Scientist: The target is a YdhG-like domain-containing protein, with this sequence: MTIAETIDDYIAKQNTWQSEQLAEFRKLVLSNDAVQEAWKWSVPVFLVEGKLVCAMSTFKDHIKFNFFQGASLHDQAGLFNSGLDSKQHRSINTSTGEVIDWPKLQQLVDEATTYAKGA

The starting minibinder is: GEEEEEEEIEIEGESVEEVLERLIDRLDRSNDPRAKRYLDIAYKALMRISAEIIAELMREIEKDGFPLPEELRRLLERVIEALRRQ

The predicted pose of the binder on its target:
Amino acid sequence: MTIAETIDDYIAKQNTWQSEQLAEFRKLVLSNDAVQEAWKWSVPVFLVEGKLVCAMSTFKDHIKFNFFQGASLHDQAGLFNSGLDSKQHRSINTSTGEVIDWPKLQQLVDEATTYAKGA
Amino acid sequence: GEEEEEEEIEIEGESVEEVLERLIDRLDRSNDPRAKRYLDIAYKALMRISAEIIAELMREIEKDGFPLPEELRRLLERVIEALRRQ
């Protein structure tokens, strides 16, 4: 299977609410055509020029969006809610019924992508 | 399925996720070429929090004699125990 088909299958096997949000996050990250998706650590991972930007995974009752250089980002909207003591990583945990602010998440992903390219 | 309860577990004021990130930070700073392999397993554990993945990592580190701060090793052992109780 291709990487894209592997990620399609990963998304499709989740609970419906998780599948919908993962598909939207994937679309949001890939809206920058410099970003490439990959399959690593058994989850979808997103890269720019071979450098890690973010990843997405599911847990029993939530989704996690990991940002590998999250501690270096301004995160103007204050979206990070996990990993706050880490020197490098930050994450967003979101649960069923929570409404994701997609425009603000796009801003954070764009910041993360720019940071990873310049690093 | 115990991922949500696993993230609610705290060991000495740190979540499972925070303990794993400390391990990743330690491994990232190592010049030992074996650290790359441990990092791959540690990231897998971070993405899918699981006692069995963490225990596998700790077994590999011990088998190889890779030096790990005693405090971090102890925290990871307590993380494994807490995860298995759920």

Colleague: All the structures and binding outcomes here are predicted rather than measured.

Scientist: The first trial is E3S+Y43R. What do those binder residues touch?

Colleague: Glu3, in a loop, rests against target Phe59. Tyr43, in helix 2, lies against target Trp41 and Phe68 and hydrogen-bonds to His89. The pair is predicted to weaken binding. Ser3 has no lasting contact, and Arg43 keeps both aromatic neighbours but drops the hydrogen bond. Either loss could matter, despite a new salt bridge from binder Asp40 to target Lys40.

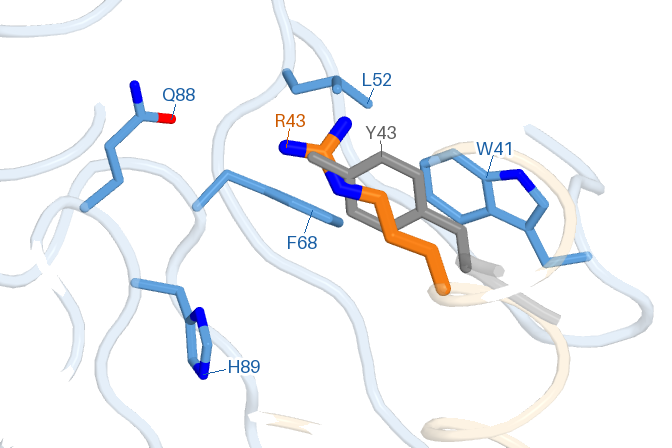
Y43R near target Trp41, Phe68 and His89, with the old side chain gray, the new one orange and target residues blue. In every panel, a dashed line is a polar contact in that particular model; the text follows the consensus of the predictions, so the two can differ.

Scientist: What about M47L, further along helix 2?

Colleague: Binder Met47 sits against target Val43, Asn66 and Phe68. With leucine, predicted affinity is lower. Leu47 picks up target Trp41 and Ala55 but leaves Val43, while binder Tyr43 loses its contact with Trp41. The branched side chain may fit this largely hydrophobic patch less well and unsettle its neighbour.

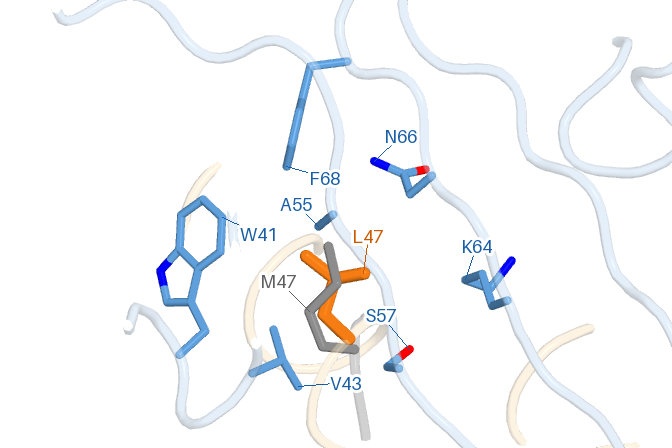
M47L among target Trp41, Val43, Ala55, Asn66 and Phe68.

Scientist: How does the charge reversal K44E fare?

Colleague: Binder Lys44, in helix 2, only grazes target Trp41 and Ser42. Predicted binding is essentially unchanged, so the substitution is not kept. Glu44 leans on target Trp41, and binder Asp40 pairs with target Lys40, apparently for little net benefit.

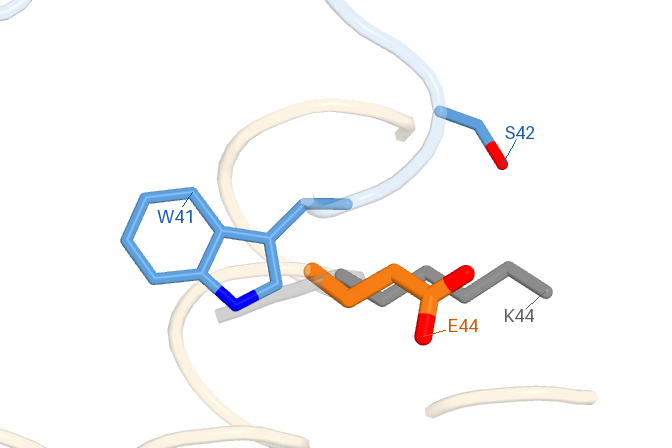
K44E beside target Trp41 and Ser42.

Scientist: And E18P, in helix 1?

Colleague: Binder Glu18 lies near another negative charge, target Asp85. Predicted affinity stays about level. Pro18 makes no persistent contact. Relief from repulsion might be offset by proline's tendency to disturb helices, or the position may simply matter little.

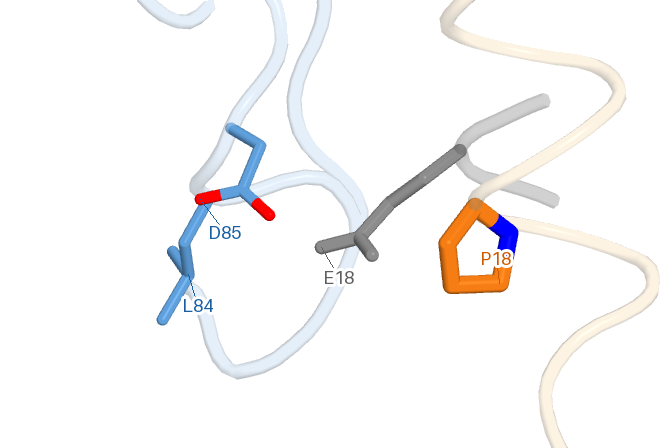
E18P near target Leu84 and Asp85.

Scientist: What does E4L do?

Colleague: Glu4, in a binder loop, just brushes target Lys60. The substitution makes no appreciable difference to predicted binding. Leu4 finds no stable partner, which suggests there is no useful hydrophobic surface within its reach.

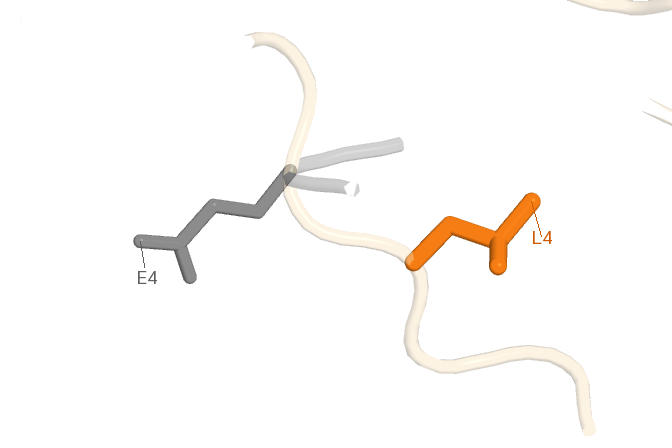
E4L, with the old binder laid onto the new pose and no target residue close enough to draw.

Scientist: What happens with D40W+L46I?

Colleague: Both are in the binder's helix 2. Asp40 hydrogen-bonds to target Trp41, and Leu46 has glancing contact with target Phe59 and Asn66. Predicted binding is reduced. Trp40 lies against target Trp41 without the hydrogen bond, and Ile46 skims target Lys64. Binder Met47 adds contacts with target Ala55, Met56 and Ser57. The lost hydrogen bond may outweigh these, though this trial cannot separate the substitutions.

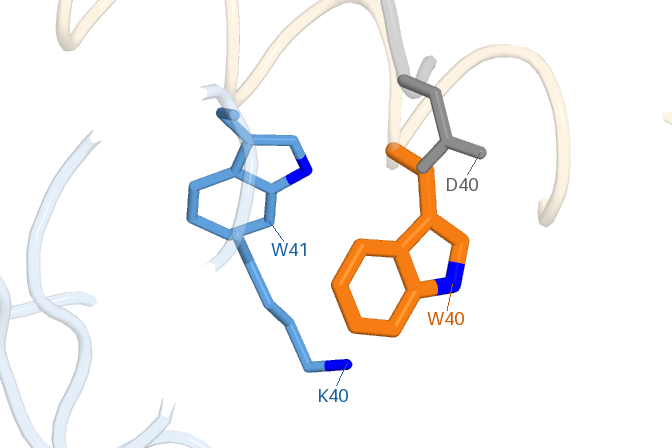
D40W beside target Lys40 and Trp41.

Scientist: How about E3D+D25L?

Colleague: Binder Glu3 contacts target Phe59, while binder Asp25, in helix 1, lightly touches the target loop from Ser86 to His89. Together the substitutions are predicted to weaken binding. The variant cannot be placed reliably on the target, so there are no contacts to explain the result or assign it to either change.

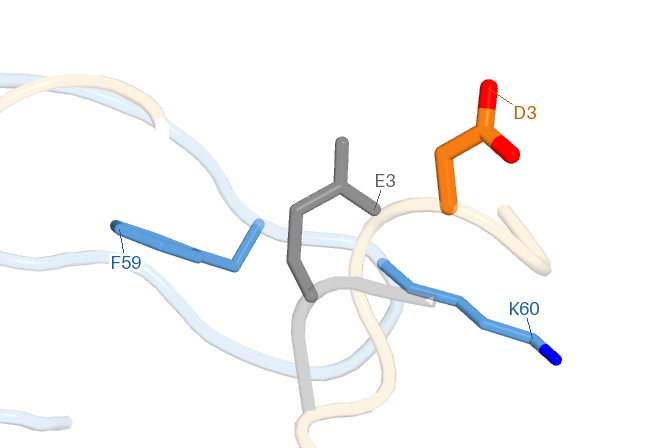
E3D near target Phe59 and Lys60, with the variant laid onto the earlier design's pose.

Scientist: E7Q swaps an acid for its amide. What follows?

Colleague: In the binder's loop, Glu7 rests on target Phe59 and His62, hydrogen-bonds to that histidine and forms a salt bridge with target Lys64. Predicted binding is about the same. Gln7 loses those contacts, but the binder shifts and its Glu6 takes over with the same partners. The neighbouring acid probably masks the loss, so an unchanged outcome need not mean the contacts are dispensable.

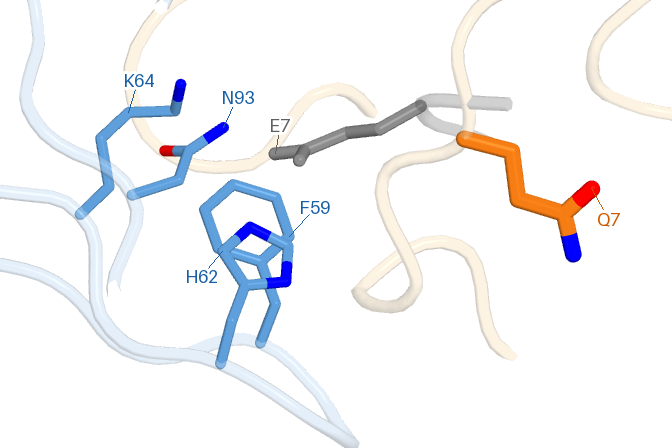
E7Q with target Phe59, His62, Lys64 and Asn93.

Scientist: What is the running best at this point, and how does E21K compare?

Colleague: It is still the starting design, whose Glu21, in helix 1, sits at the fringe of target Gly83, Ser86 and His89. Lysine lowers predicted affinity. Lys21 settles against target Ser86 and His89, and binder Met47 gains target Ala55 and Ser57, but binder Glu17 no longer lies snugly against target Lys64. A positive charge may be unwelcome on a target face already rich in lysines.

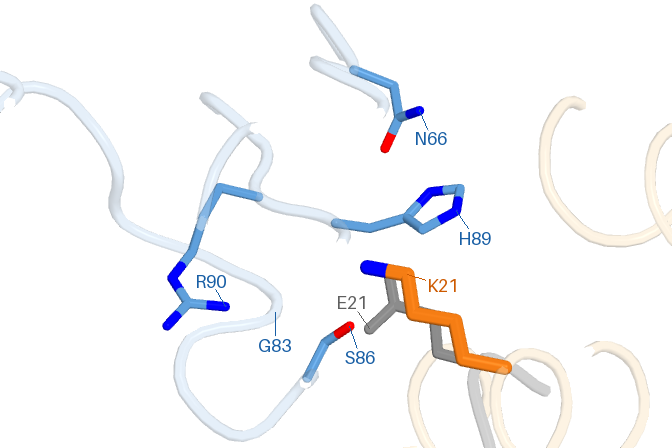
E21K near target Gly83, Ser86, His89 and Arg90.

Scientist: And D25Y, one helical turn along?

Colleague: Binder Asp25 has only that light contact with the target's Ser86 to His89 loop. Predicted binding is reduced. Tyr25 leans on target Lys87, and binder Leu46 and Met47 gain contacts, but binder Asp40 loses its hydrogen bond to target Trp41, and binder Glu17 loosens against target Lys64. The bulky ring may nudge the binder away from more useful interactions.

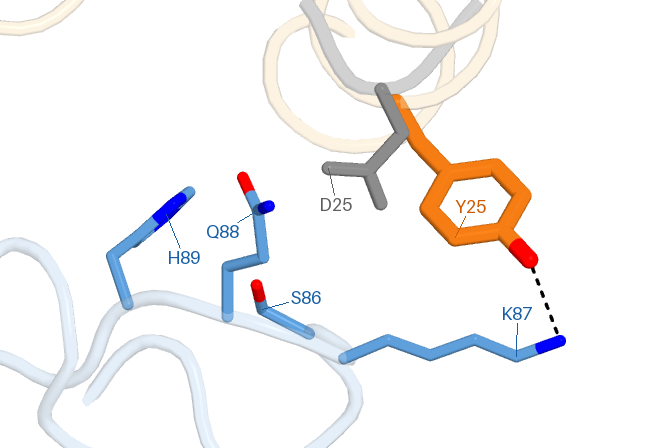
D25Y beside target Ser86, Lys87, Gln88 and His89.

Scientist: What does D40W do alone?

Colleague: It replaces the binder aspartate that hydrogen-bonds to target Trp41. Predicted affinity is far lower, and no dependable bound arrangement emerges. This suggests that a small polar side chain suits the position much better than a large ring. The drop is milder with D40W+L46I, so Ile46 may partly compensate there.

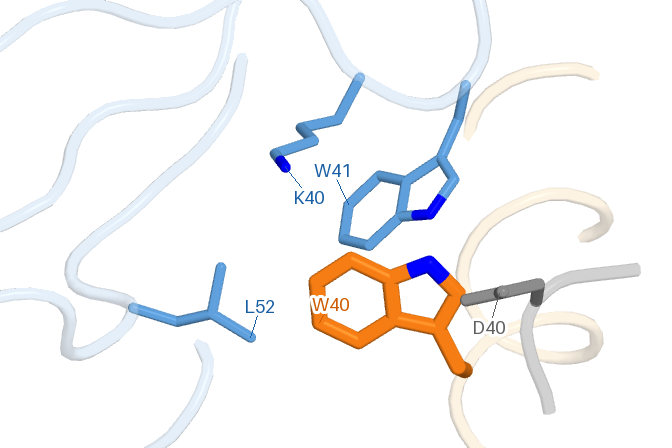
D40W with target Lys40, Trp41 and Leu52.

Scientist: How does Y43E turn out?

Colleague: Binder Tyr43 meets target Trp41 and Phe68 and hydrogen-bonds to His89. Glutamate is predicted to weaken binding sharply. The complex is too uncertain to read contacts from. Since the Arg43 variant also falls behind, the site probably prefers tyrosine's combination of an aromatic ring and a hydroxyl to a charge of either sign.

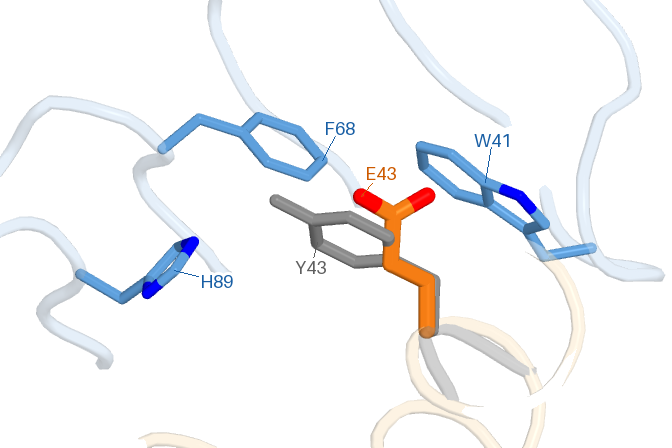
Y43E near target Trp41, Phe68 and His89, with the variant laid onto the earlier design's pose.

Scientist: What about L46F+M47F?

Colleague: In helix 2, binder Leu46 grazes target Phe59 and Asn66, and binder Met47 touches target Val43, Asn66 and Phe68. Predicted binding is greatly improved, and this becomes the running best. Phe46 lies against target Lys64. Phe47 retains the methionine's partners and adds target Trp41, Ala55 and Ser57. Binder Arg48 also hydrogen-bonds to the backbone of target Ser42, though it nears the like charge of target Lys13. The broad rings likely cover the target's strands more fully, but neither substitution can be credited alone.

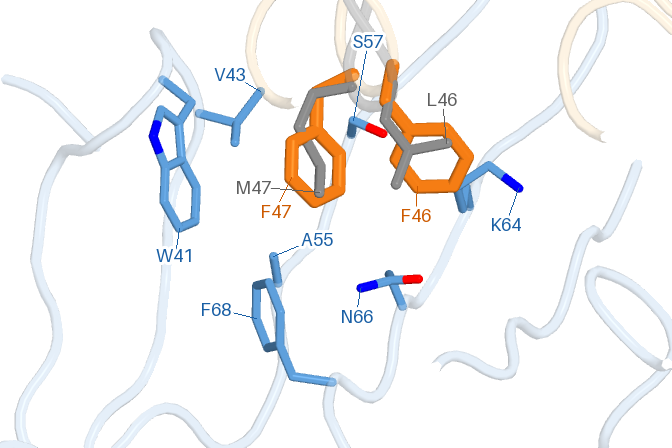
L46F+M47F among target Trp41, Val43, Ala55, Ser57, Lys64, Asn66 and Phe68.

Scientist: Starting from that design, what does F47G do?

Colleague: Binder Phe47 spans target Trp41, Val43, Ala55, Ser57, Asn66 and Phe68. With glycine, predicted affinity is much lower, and the binder has no trustworthy placement. Removing the side chain presumably leaves the patch uncovered, and glycine may also loosen the helix. Phe47 stays.

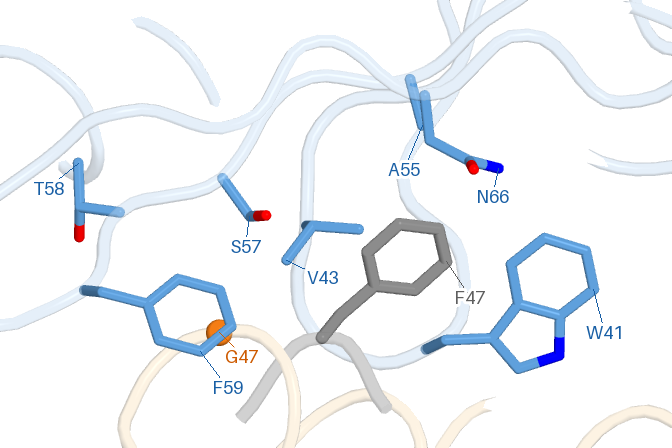
F47G with target Trp41, Val43, Ala55, Ser57 and Asn66.

Scientist: And E21L, back in helix 1?

Colleague: In the running best, Glu21 only brushes target Gly83. Leucine is predicted to strengthen binding and is carried forward. Leu21 nestles against target Ser86 and His89, and binder Phe46 gains target Asn66. Binder Arg48 leaves target Ser42 and Lys13, while binder Glu18 again approaches target Asp85. Lysine at position 21 reaches the same partners with the opposite outcome, so an uncharged, hydrophobic side chain seems to be what helps, although the two trials start from different designs.

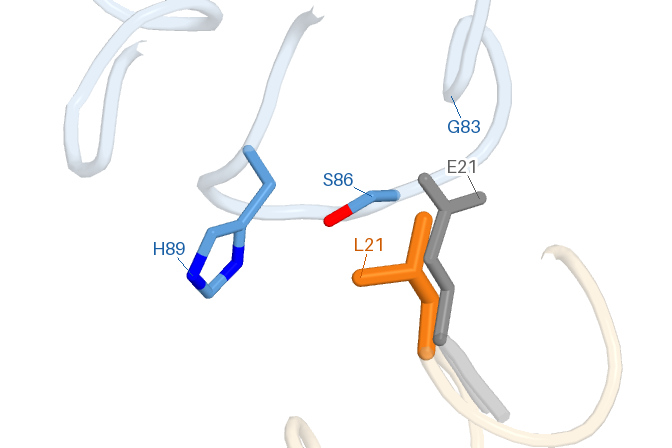
E21L beside target Gly83, Ser86 and His89.

Scientist: What comes of E5D?

Colleague: Glu5, in the binder's loop, has no consistent contact with the target. Predicted affinity is higher with aspartate, making this the running best. Asp5 rests against target Asp61 and hydrogen-bonds to the backbone there and at His62, as well as to the histidine's side chain. Binder Glu6 gains a hydrogen bond to the backbone of target Lys60, and binder Glu7 regains its salt bridge with target Lys64 and hydrogen-bonds to Asn93. The shorter acid may seat the loop well enough to outweigh repulsion from target Asp61.

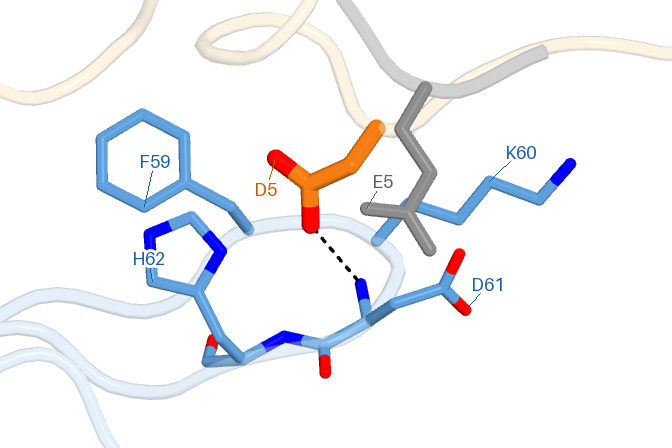
E5D near target Phe59, Lys60, Asp61 and His62.

Scientist: Which design is best overall?

Colleague: The one carrying E5D+E21L+L46F+M47F. Its predicted binding is far stronger than the starting design's, and its interface is modelled with confidence.

Its sequence is: GEEEDEEEIEIEGESVEEVLLRLIDRLDRSNDPRAKRYLDIAYKAFFRISAEIIAELMREIEKDGFPLPEELRRLLERVIEALRRQ

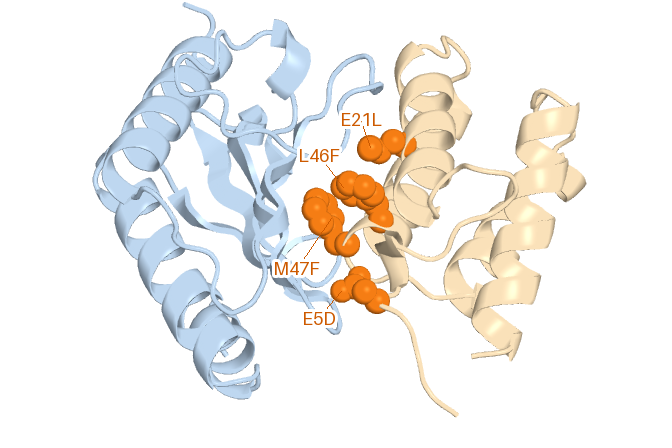
The whole final complex, with the target pale blue, the binder pale orange and side chains that differ from the start as orange spheres.

Scientist: So what does this target want from a binder?

Colleague: The predictions favor an aromatic face on the binder's helix 2. Phe47 covers the target patch around Trp41, Val43, Ala55 and Phe68, and Phe46 lies along target Lys64 and Asn66. Binder Tyr43 joins the aromatic cluster while hydrogen-bonding to target His89, and a small polar Asp40 supplies a hydrogen bond to target Trp41.

Around that core, they favor a hydrophobic leucine at binder position 21, against target Ser86 and His89, and well-placed acids: a short Asp5 for the backbone of target Asp61 and His62, with binder Glu7 and Glu17 pairing with target Lys64. The substitutions tried at binder positions 4, 18 and 44 make little predicted difference.

The predictions argue against leucine or glycine at binder position 47, a charged replacement for Tyr43, tryptophan at 40, lysine at 21 and a bulky tyrosine at 25. Several of those variants gain contacts while giving up established ones, so a new contact is best judged together with what it displaces.